# Substitutions in an antibody Fv directed at an ANTAR domain-containing protein

The target is an ANTAR domain-containing protein from *Paeniglutamicibacter sulfureus*.

Target sequence: MREALASRDVIGQAKGILVERYKLTAAEAFTLLAQASSRSNIKLVNVAGHLANTGNFPSPEPSSASV

Starting Fv, numbered sequentially along each chain: VH: EVQLQQPGPVLVKPGASVRMSCKASGYVSNTDSVNWVKQSHGKSLEWIGIIIPVSGFTKYNQKFKGKATLTVDTSSSTAYMELNSLTSEDSAVYYCTRRYRDLFFLEDEVYWGQGTSVTVSS VL: DVVLTQTPLSLPVNIGDQASISCKSTKSLVSSIGRNNLDWYLQKPGQSPQLLIYLASRRASGVPDRFSGSGSGTDFTLKISRVEAEDLGVYYCFQEEYEPTFGSGTKLEIK

This is the structural model for those sequences.
Amino acid sequence: MREALASRDVIGQAKGILVERYKLTAAEAFTLLAQASSRSNIKLVNVAGHLANTGNFPSPEPSSASV
Amino acid sequence: EVQLQQPGPVLVKPGASVRMSCKASGYVSNTDSVNWVKQSHGKSLEWIGIIIPVSGFTKYNQKFKGKATLTVDTSSSTAYMELNSLTSEDSAVYYCTRRYRDLFFLEDEVYWGQGTSVTVSS
Amino acid sequence: DVVLTQTPLSLPVNIGDQASISCKSTKSLVSSIGRNNLDWYLQKPGQSPQLLIYLASRRASGVPDRFSGSGSGTDFTLKISRVEAEDLGVYYCFQEEYEPTFGSGTKLEIK
């Protein structure tokens, strides 16, 4: 049974994954999320949601902005 | 299989800077971390810092803050380290290492470059 | 500020011997989810380090089953059931539960 991801703390779930994967503090994990969001132009909650659901960061489509 | 390419030996003068690359070939995950490690002759390994390529997040060993600067170019799968204000104490082999952790299956994949020997001579 | 103390610093062996290396940490390496975050590396002469064991007891891909890791908290052991020539080199324990640090190393060498 897939665990339902309640939308009330998906950012907290994503931070927990990053703390365990990279052995960061919770504050550092939030900074990492914010940087990933800014760099990809994907909203923070959507980066966190993707990470919580898949374990990976979202892969933006190739674009001229990445050149 | 991931391979990490580092440049060959470099000889530099005291006070100069050096920038070394770490280019990944093969499949890389956007969840990988890249770490840099120093090994002085006859000594153990010292962790310098981590960069997480997908975000550019960095964290440094306090000993290397102000000495080392970590960057990435994700389009070329290349990480960089710059060492500034070089002294003879910076003479060492410098490794890059790339790590992937799968938290569900508890799998851990680590790849090391062959190292770049830096010699700082007056 | 975690210090990893390895014993012995030098371990002379004959091929076919069992070898045992200890790593002691000044702080517990148990993560918040109960896993012992201690790795073992081997650096063969002229090569970069290679991962042997992670999470105290899990063998990395391609590592022979003659290598085994054990221990928890602050005390960890790497064992080689039958040493082969390819096993010679320096063994390091490594932790990153805190700021990453390597042990001082144990040189496995022919007697």

All structures and changes in affinity described here are computed rather than measured.

## Design 1

VH Phe57Arg makes predicted affinity fall sharply from that of the starting Fv. This CDR-H2 phenylalanine rests against target Leu24, Glu28, Thr31, Leu32 and Gln35. Arginine yields no reliable binding geometry, probably because a flexible, charged side chain replaces a ring poorly on this partly nonpolar surface. Phe57 stays.

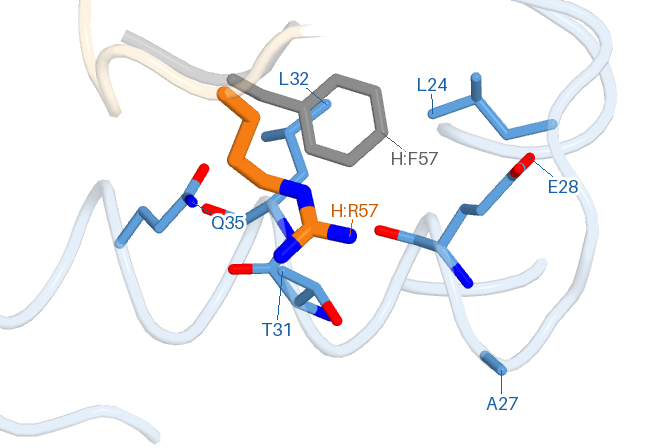
VH Phe57Arg overlaid on the earlier pose near target Leu24, Glu28 and Leu32, with the old side chain gray, the new one orange and target residues blue. Throughout, dashed lines are the polar contacts of just the one model drawn; the text goes by what most predictions agree on, which may be fewer bonds.

## Design 2

With VH Thr31Val + VL Asn37Ile, predicted affinity rises. In CDR-H1, valine preserves threonine's contacts with target Arg21, Tyr22 and Asn56 and also reaches target Phe57. In CDR-L1, isoleucine packs against target Lys23, which asparagine only grazed. VH Arg101 gains a backbone hydrogen bond to target Arg21. Added nonpolar contact may explain the gain, though neither substitution can be credited alone. This becomes the best design so far.

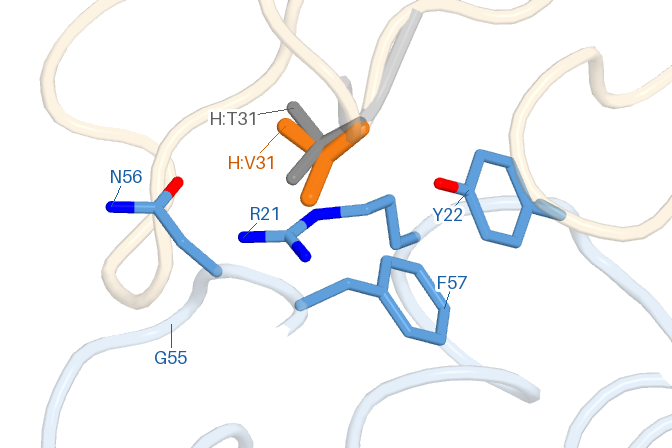
VH Thr31Val with target Arg21, Tyr22, Asn56 and Phe57.

## Design 3

Predicted affinity is lower for VH Ile52Leu + VH Phe57Met than for the best design so far. Leucine still meets target Tyr22 and Leu32, but methionine loses contact with target Gln35. Nearby, VH Pro53 loses its backbone hydrogen bond to target Arg39. Shape seems to matter in CDR-H2 even when hydrophobicity is preserved. Neither substitution is kept.

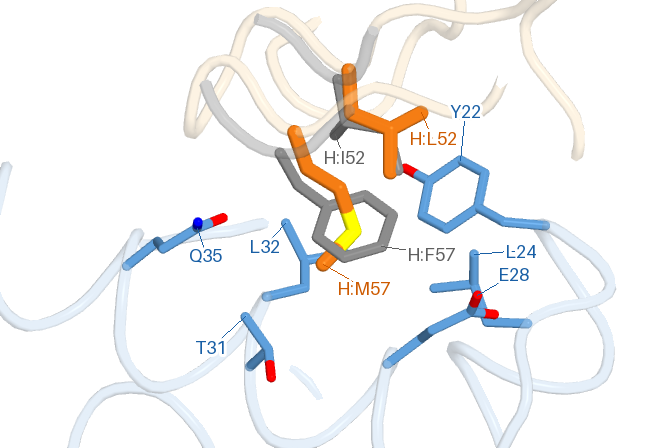
VH Ile52Leu + VH Phe57Met with target Tyr22, Leu24, Leu32 and Gln35.

## Design 4

VH Ile52Asn gives much lower predicted affinity. Isoleucine lies against target Tyr22 and Leu32, whereas the asparagine variant cannot be placed with confidence. Burying an amide on this hydrophobic patch probably costs hydrogen bonds to water without replacing them. Ile52 is retained.

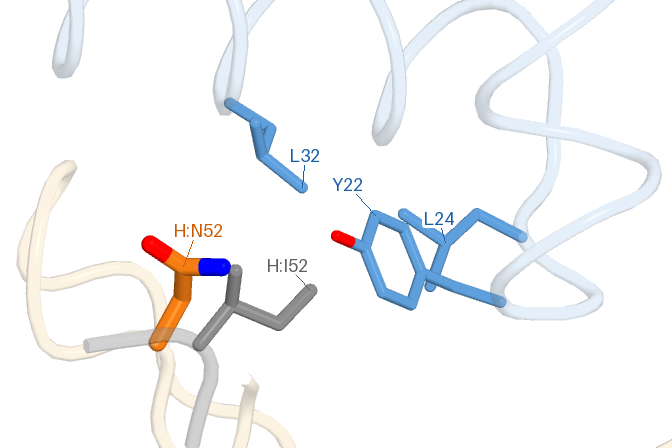
VH Ile52Asn overlaid on the earlier pose beside target Tyr22, Leu24 and Leu32.

## Design 5

Predicted affinity falls with VH Asp102Leu. The CDR-H3 aspartate only brushes target Arg21, and leucine finds no lasting contact. Neighboring VH Arg101 loses the hydrogen bond from its backbone to target Arg21. The aspartate may offer a useful negative charge or support the loop's shape, and it stays.

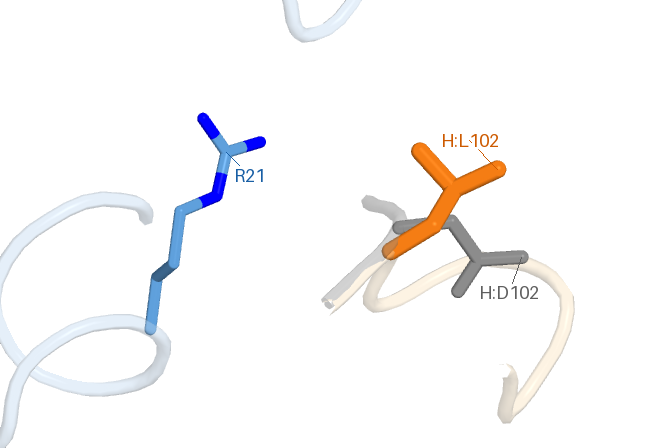
VH Asp102Leu with target Arg21.

## Design 6

VH Asn30Val causes a large fall in predicted affinity. The CDR-H1 asparagine packs against target Phe57 and hydrogen-bonds to its backbone. Valine cannot make that side-chain bond and merely skims target Asn56. The Fv shifts, and VH Arg101 loses its hold on target Arg21, suggesting that Asn30 helps position the wider interface. The substitution is dropped.

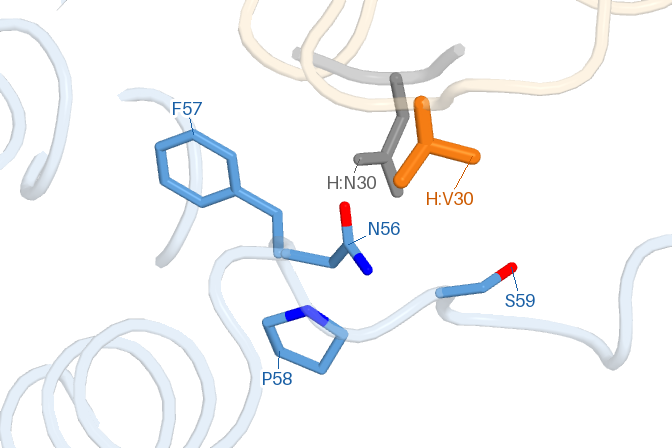
VH Asn30Val with target Asn56, Phe57 and Pro58.

## Design 7

For VL Ser32Tyr, predicted affinity is lower. This CDR-L1 serine makes marginal contact with target Glu20, and the larger tyrosine makes no steady contact at all. So small a change in contacts does not explain the loss. Serine remains.

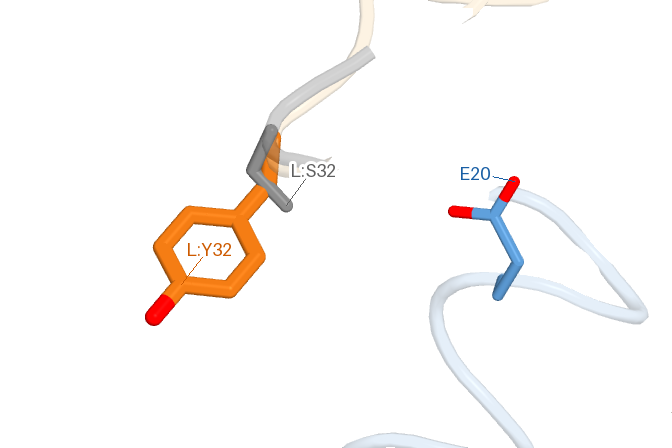
VL Ser32Tyr with target Glu20.

## Design 8

Under VH Ser55Met + VH Arg101Tyr, predicted affinity falls steeply. Ser55 in CDR-H2 sits against target Leu32, Gln35 and Ala36, while Arg101 in CDR-H3 packs and hydrogen-bonds with target Arg21. The variant has no dependable modelled pose. Crowding by methionine, loss of the arginine's bonding, or both could be responsible. Both substitutions are discarded.

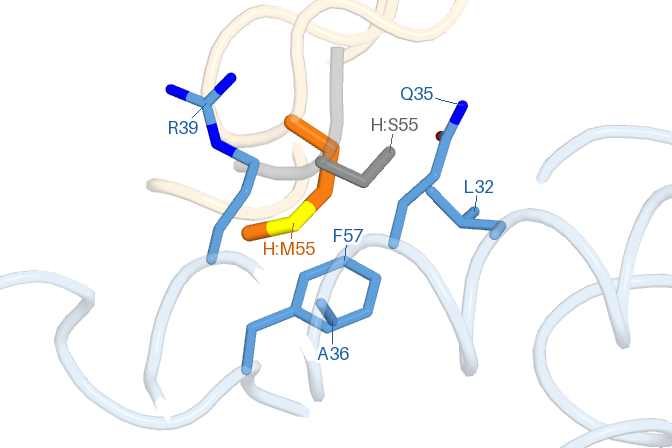
VH Ser55Met with target Leu32, Gln35, Ala36 and Arg39.

## Design 9

VH Asn30Thr + VH Ser33Gln has lower predicted affinity. Both positions lie in CDR-H1. Glutamine preserves serine's contact with target Tyr22, but threonine, although polar, does not reproduce asparagine's hydrogen bond to target Phe57. VH Leu103 also trades target Ile17 and Gly55 for Glu20. The result fits a need for asparagine's length and amide, though the pair does not isolate it. Neither is carried forward.

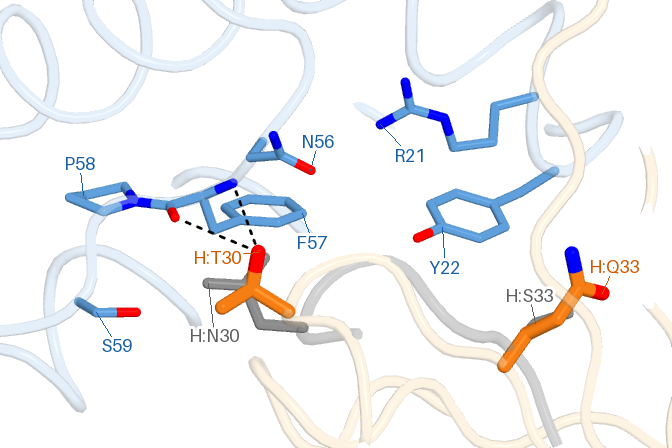
VH Asn30Thr + VH Ser33Gln with target Tyr22, Asn56 and Phe57.

## Design 10

Combining VH Val31Met + VH Leu106Asp makes predicted affinity fall. Methionine keeps valine's contacts, and position 106 in CDR-H3 stays clear of the target with either residue. However, VH Asn30 disengages from target Phe57, despite new CDR-H3 packing against target Glu20 and Arg21. The longer methionine may displace its neighbor, or the new charge may act indirectly. The pair is set aside.

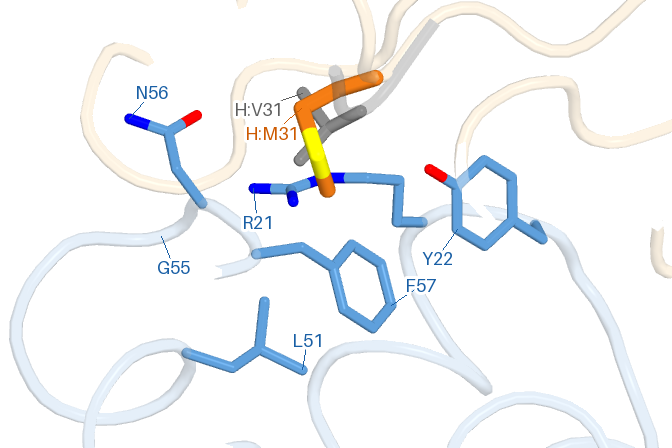
VH Val31Met with target Arg21, Tyr22, Asn56 and Phe57.

## Design 11

Predicted affinity is far lower with VH Ile52Phe + VH Lys59Leu. No convincing complex emerges, so the causes can only be inferred from the earlier CDR-H2 contacts. Phenylalanine may be too bulky for the space beside target Tyr22 and Leu32, and leucine cannot form lysine's salt bridge to target Glu28. Ile52 and Lys59 stay.

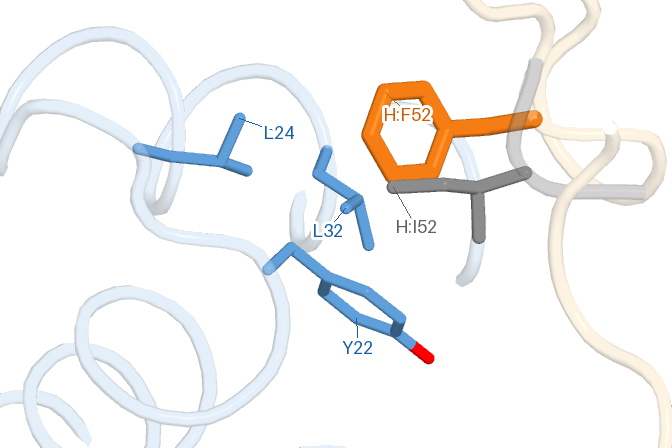
VH Ile52Phe overlaid on the earlier pose beside target Tyr22, Leu24 and Leu32.

## Design 12

VH Ser29Asp + VH Val54Glu sends predicted affinity sharply lower. Position 29 in CDR-H1 still grazes target Asn56, and position 54 in CDR-H2 still meets target Phe57. Some CDR-H3 contact with target Arg21 and Gly55 is lost, but this hardly explains the size of the fall. Partly burying a carboxylate against an aromatic ring may be costly, although the aspartate could also contribute. Neither is adopted.

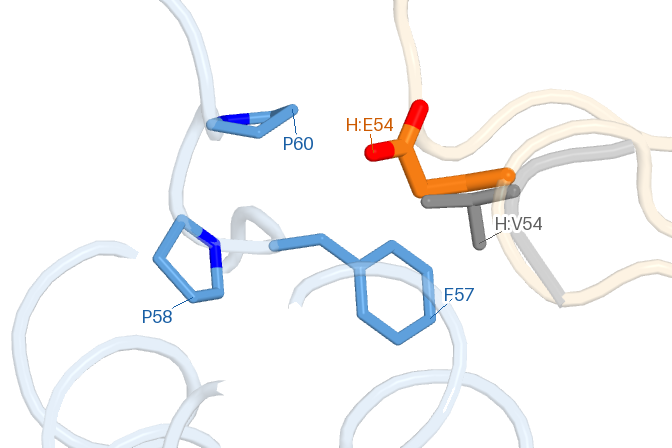
VH Val54Glu with target Phe57, Pro58 and Pro60.

## Design 13

With VH Ser55Leu, predicted affinity falls markedly. Leucine keeps contact with target Leu32 and Ala36, exchanges Gln35 for Phe57, and forms a backbone hydrogen bond to Arg39. Meanwhile, VH Pro53 loses its bond to target Arg39, and VH Asn30 lets go of target Phe57. The extra bulk appears to push neighboring contacts apart, and leucine is not kept.

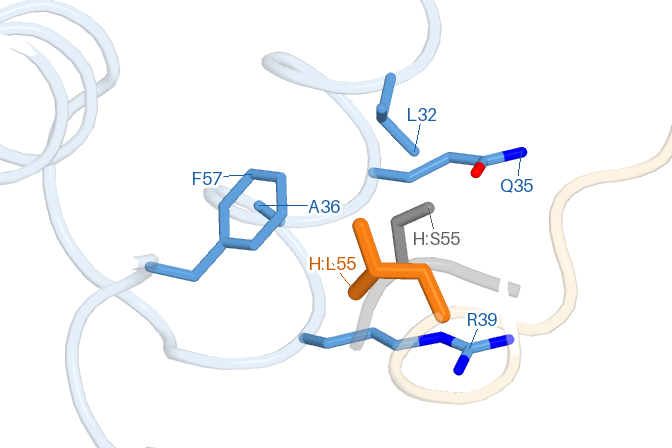
VH Ser55Leu with target Leu32, Ala36, Arg39 and Phe57.

## Design 14

VH Phe105Leu + VL Ile33Ala leaves predicted affinity about the same. The original residues, in CDR-H3 and CDR-L1, both lean on target Glu20. Leucine loses that contact and alanine barely maintains it, while VH Leu103 picks it up, perhaps compensating. VH Arg101 also loses a backbone hydrogen bond, without evident cost. The best design so far is still Design 2.

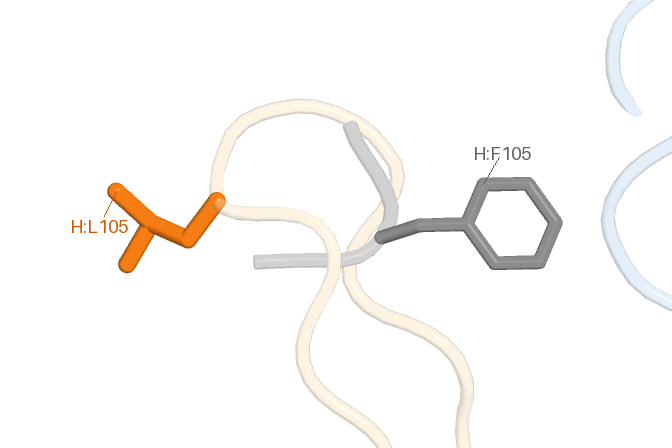
VH Phe105Leu, with the earlier binder overlaid on the new pose and no target residue close enough to be drawn.

## Design 15

Predicted affinity is higher with VH Ser55Ala. Alanine packs against target Gln35 and Ala36 but no longer touches Leu32. VH Phe57 loses its backbone hydrogen bond to target Gln35, while VH Leu103 trades target Gly55 for Glu20 and Arg21. These exchanges offer no clear explanation. Alanine may suit a tight site because it avoids both a buried hydroxyl and leucine's bulk. This is now the best design so far.

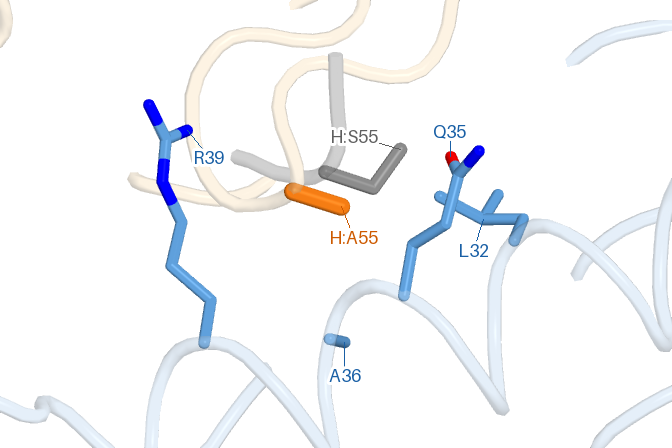
VH Ser55Ala with target Leu32, Gln35, Ala36 and Arg39.

## Design 16

After VL Ile33Val, predicted affinity is essentially unchanged. The shorter valine still packs against target Glu20, so isoleucine's extra carbon seems to contribute little. Ile33 is retained.

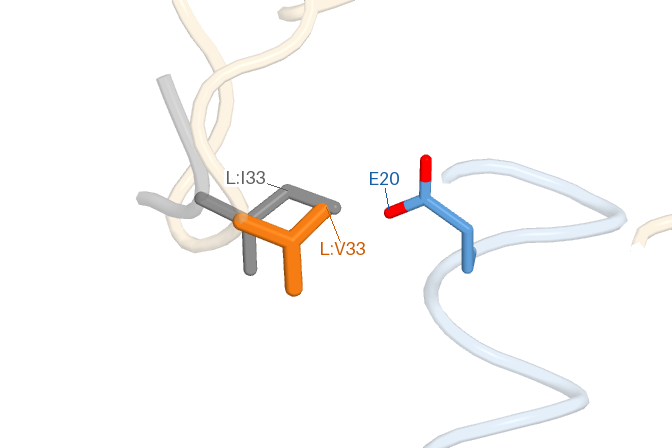
VL Ile33Val with target Glu20.

## The final design and what the target favors

The best design overall is Design 15, which carries VH Thr31Val + VH Ser55Ala + VL Asn37Ile. Its predicted affinity is much higher than that of the starting Fv, and its interface is modelled with confidence.

Final sequence: VH: EVQLQQPGPVLVKPGASVRMSCKASGYVSNVDSVNWVKQSHGKSLEWIGIIIPVAGFTKYNQKFKGKATLTVDTSSSTAYMELNSLTSEDSAVYYCTRRYRDLFFLEDEVYWGQGTSVTVSS VL: DVVLTQTPLSLPVNIGDQASISCKSTKSLVSSIGRNILDWYLQKPGQSPQLLIYLASRRASGVPDRFSGSGSGTDFTLKISRVEAEDLGVYYCFQEEYEPTFGSGTKLEIK

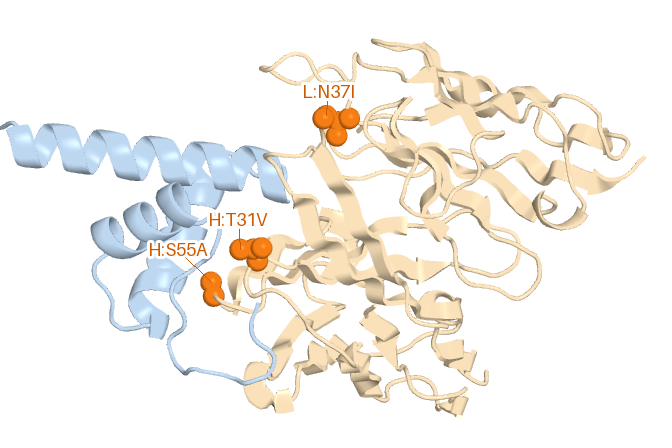
The final complex, with the target pale blue, the binder pale orange and side chains that differ from the start shown as orange spheres.

The predictions favor a closely fitted, largely nonpolar CDR-H2 against the target's helical surface. VH 52 suits a branched aliphatic residue, with isoleucine the best tried against target Tyr22 and Leu32. VH 57 suits an aromatic ring over target Leu24 and Leu32, and VH 55 a small nonpolar residue beside target Gln35 and Ala36. VH Val31 and VL Ile37, against target Phe57 and Lys23 respectively, are favored as a pair.

Among polar contacts, the clearest preference is for VH Asn30, whose amide bonds to the backbone of target Phe57. VH Lys59 at target Glu28 and VH Arg101 at target Arg21 also appear worth preserving, although each was replaced only alongside another residue. VL 33 tolerates a smaller side chain.

The predictions argue against bulk at VH 55, an amide at VH 52, arginine at VH 57 and, less certainly, a negative charge at VH 54. They also disfavor large hydrophobic replacements at VH Asp102 and VL Ser32, even though those residues scarcely reach the target.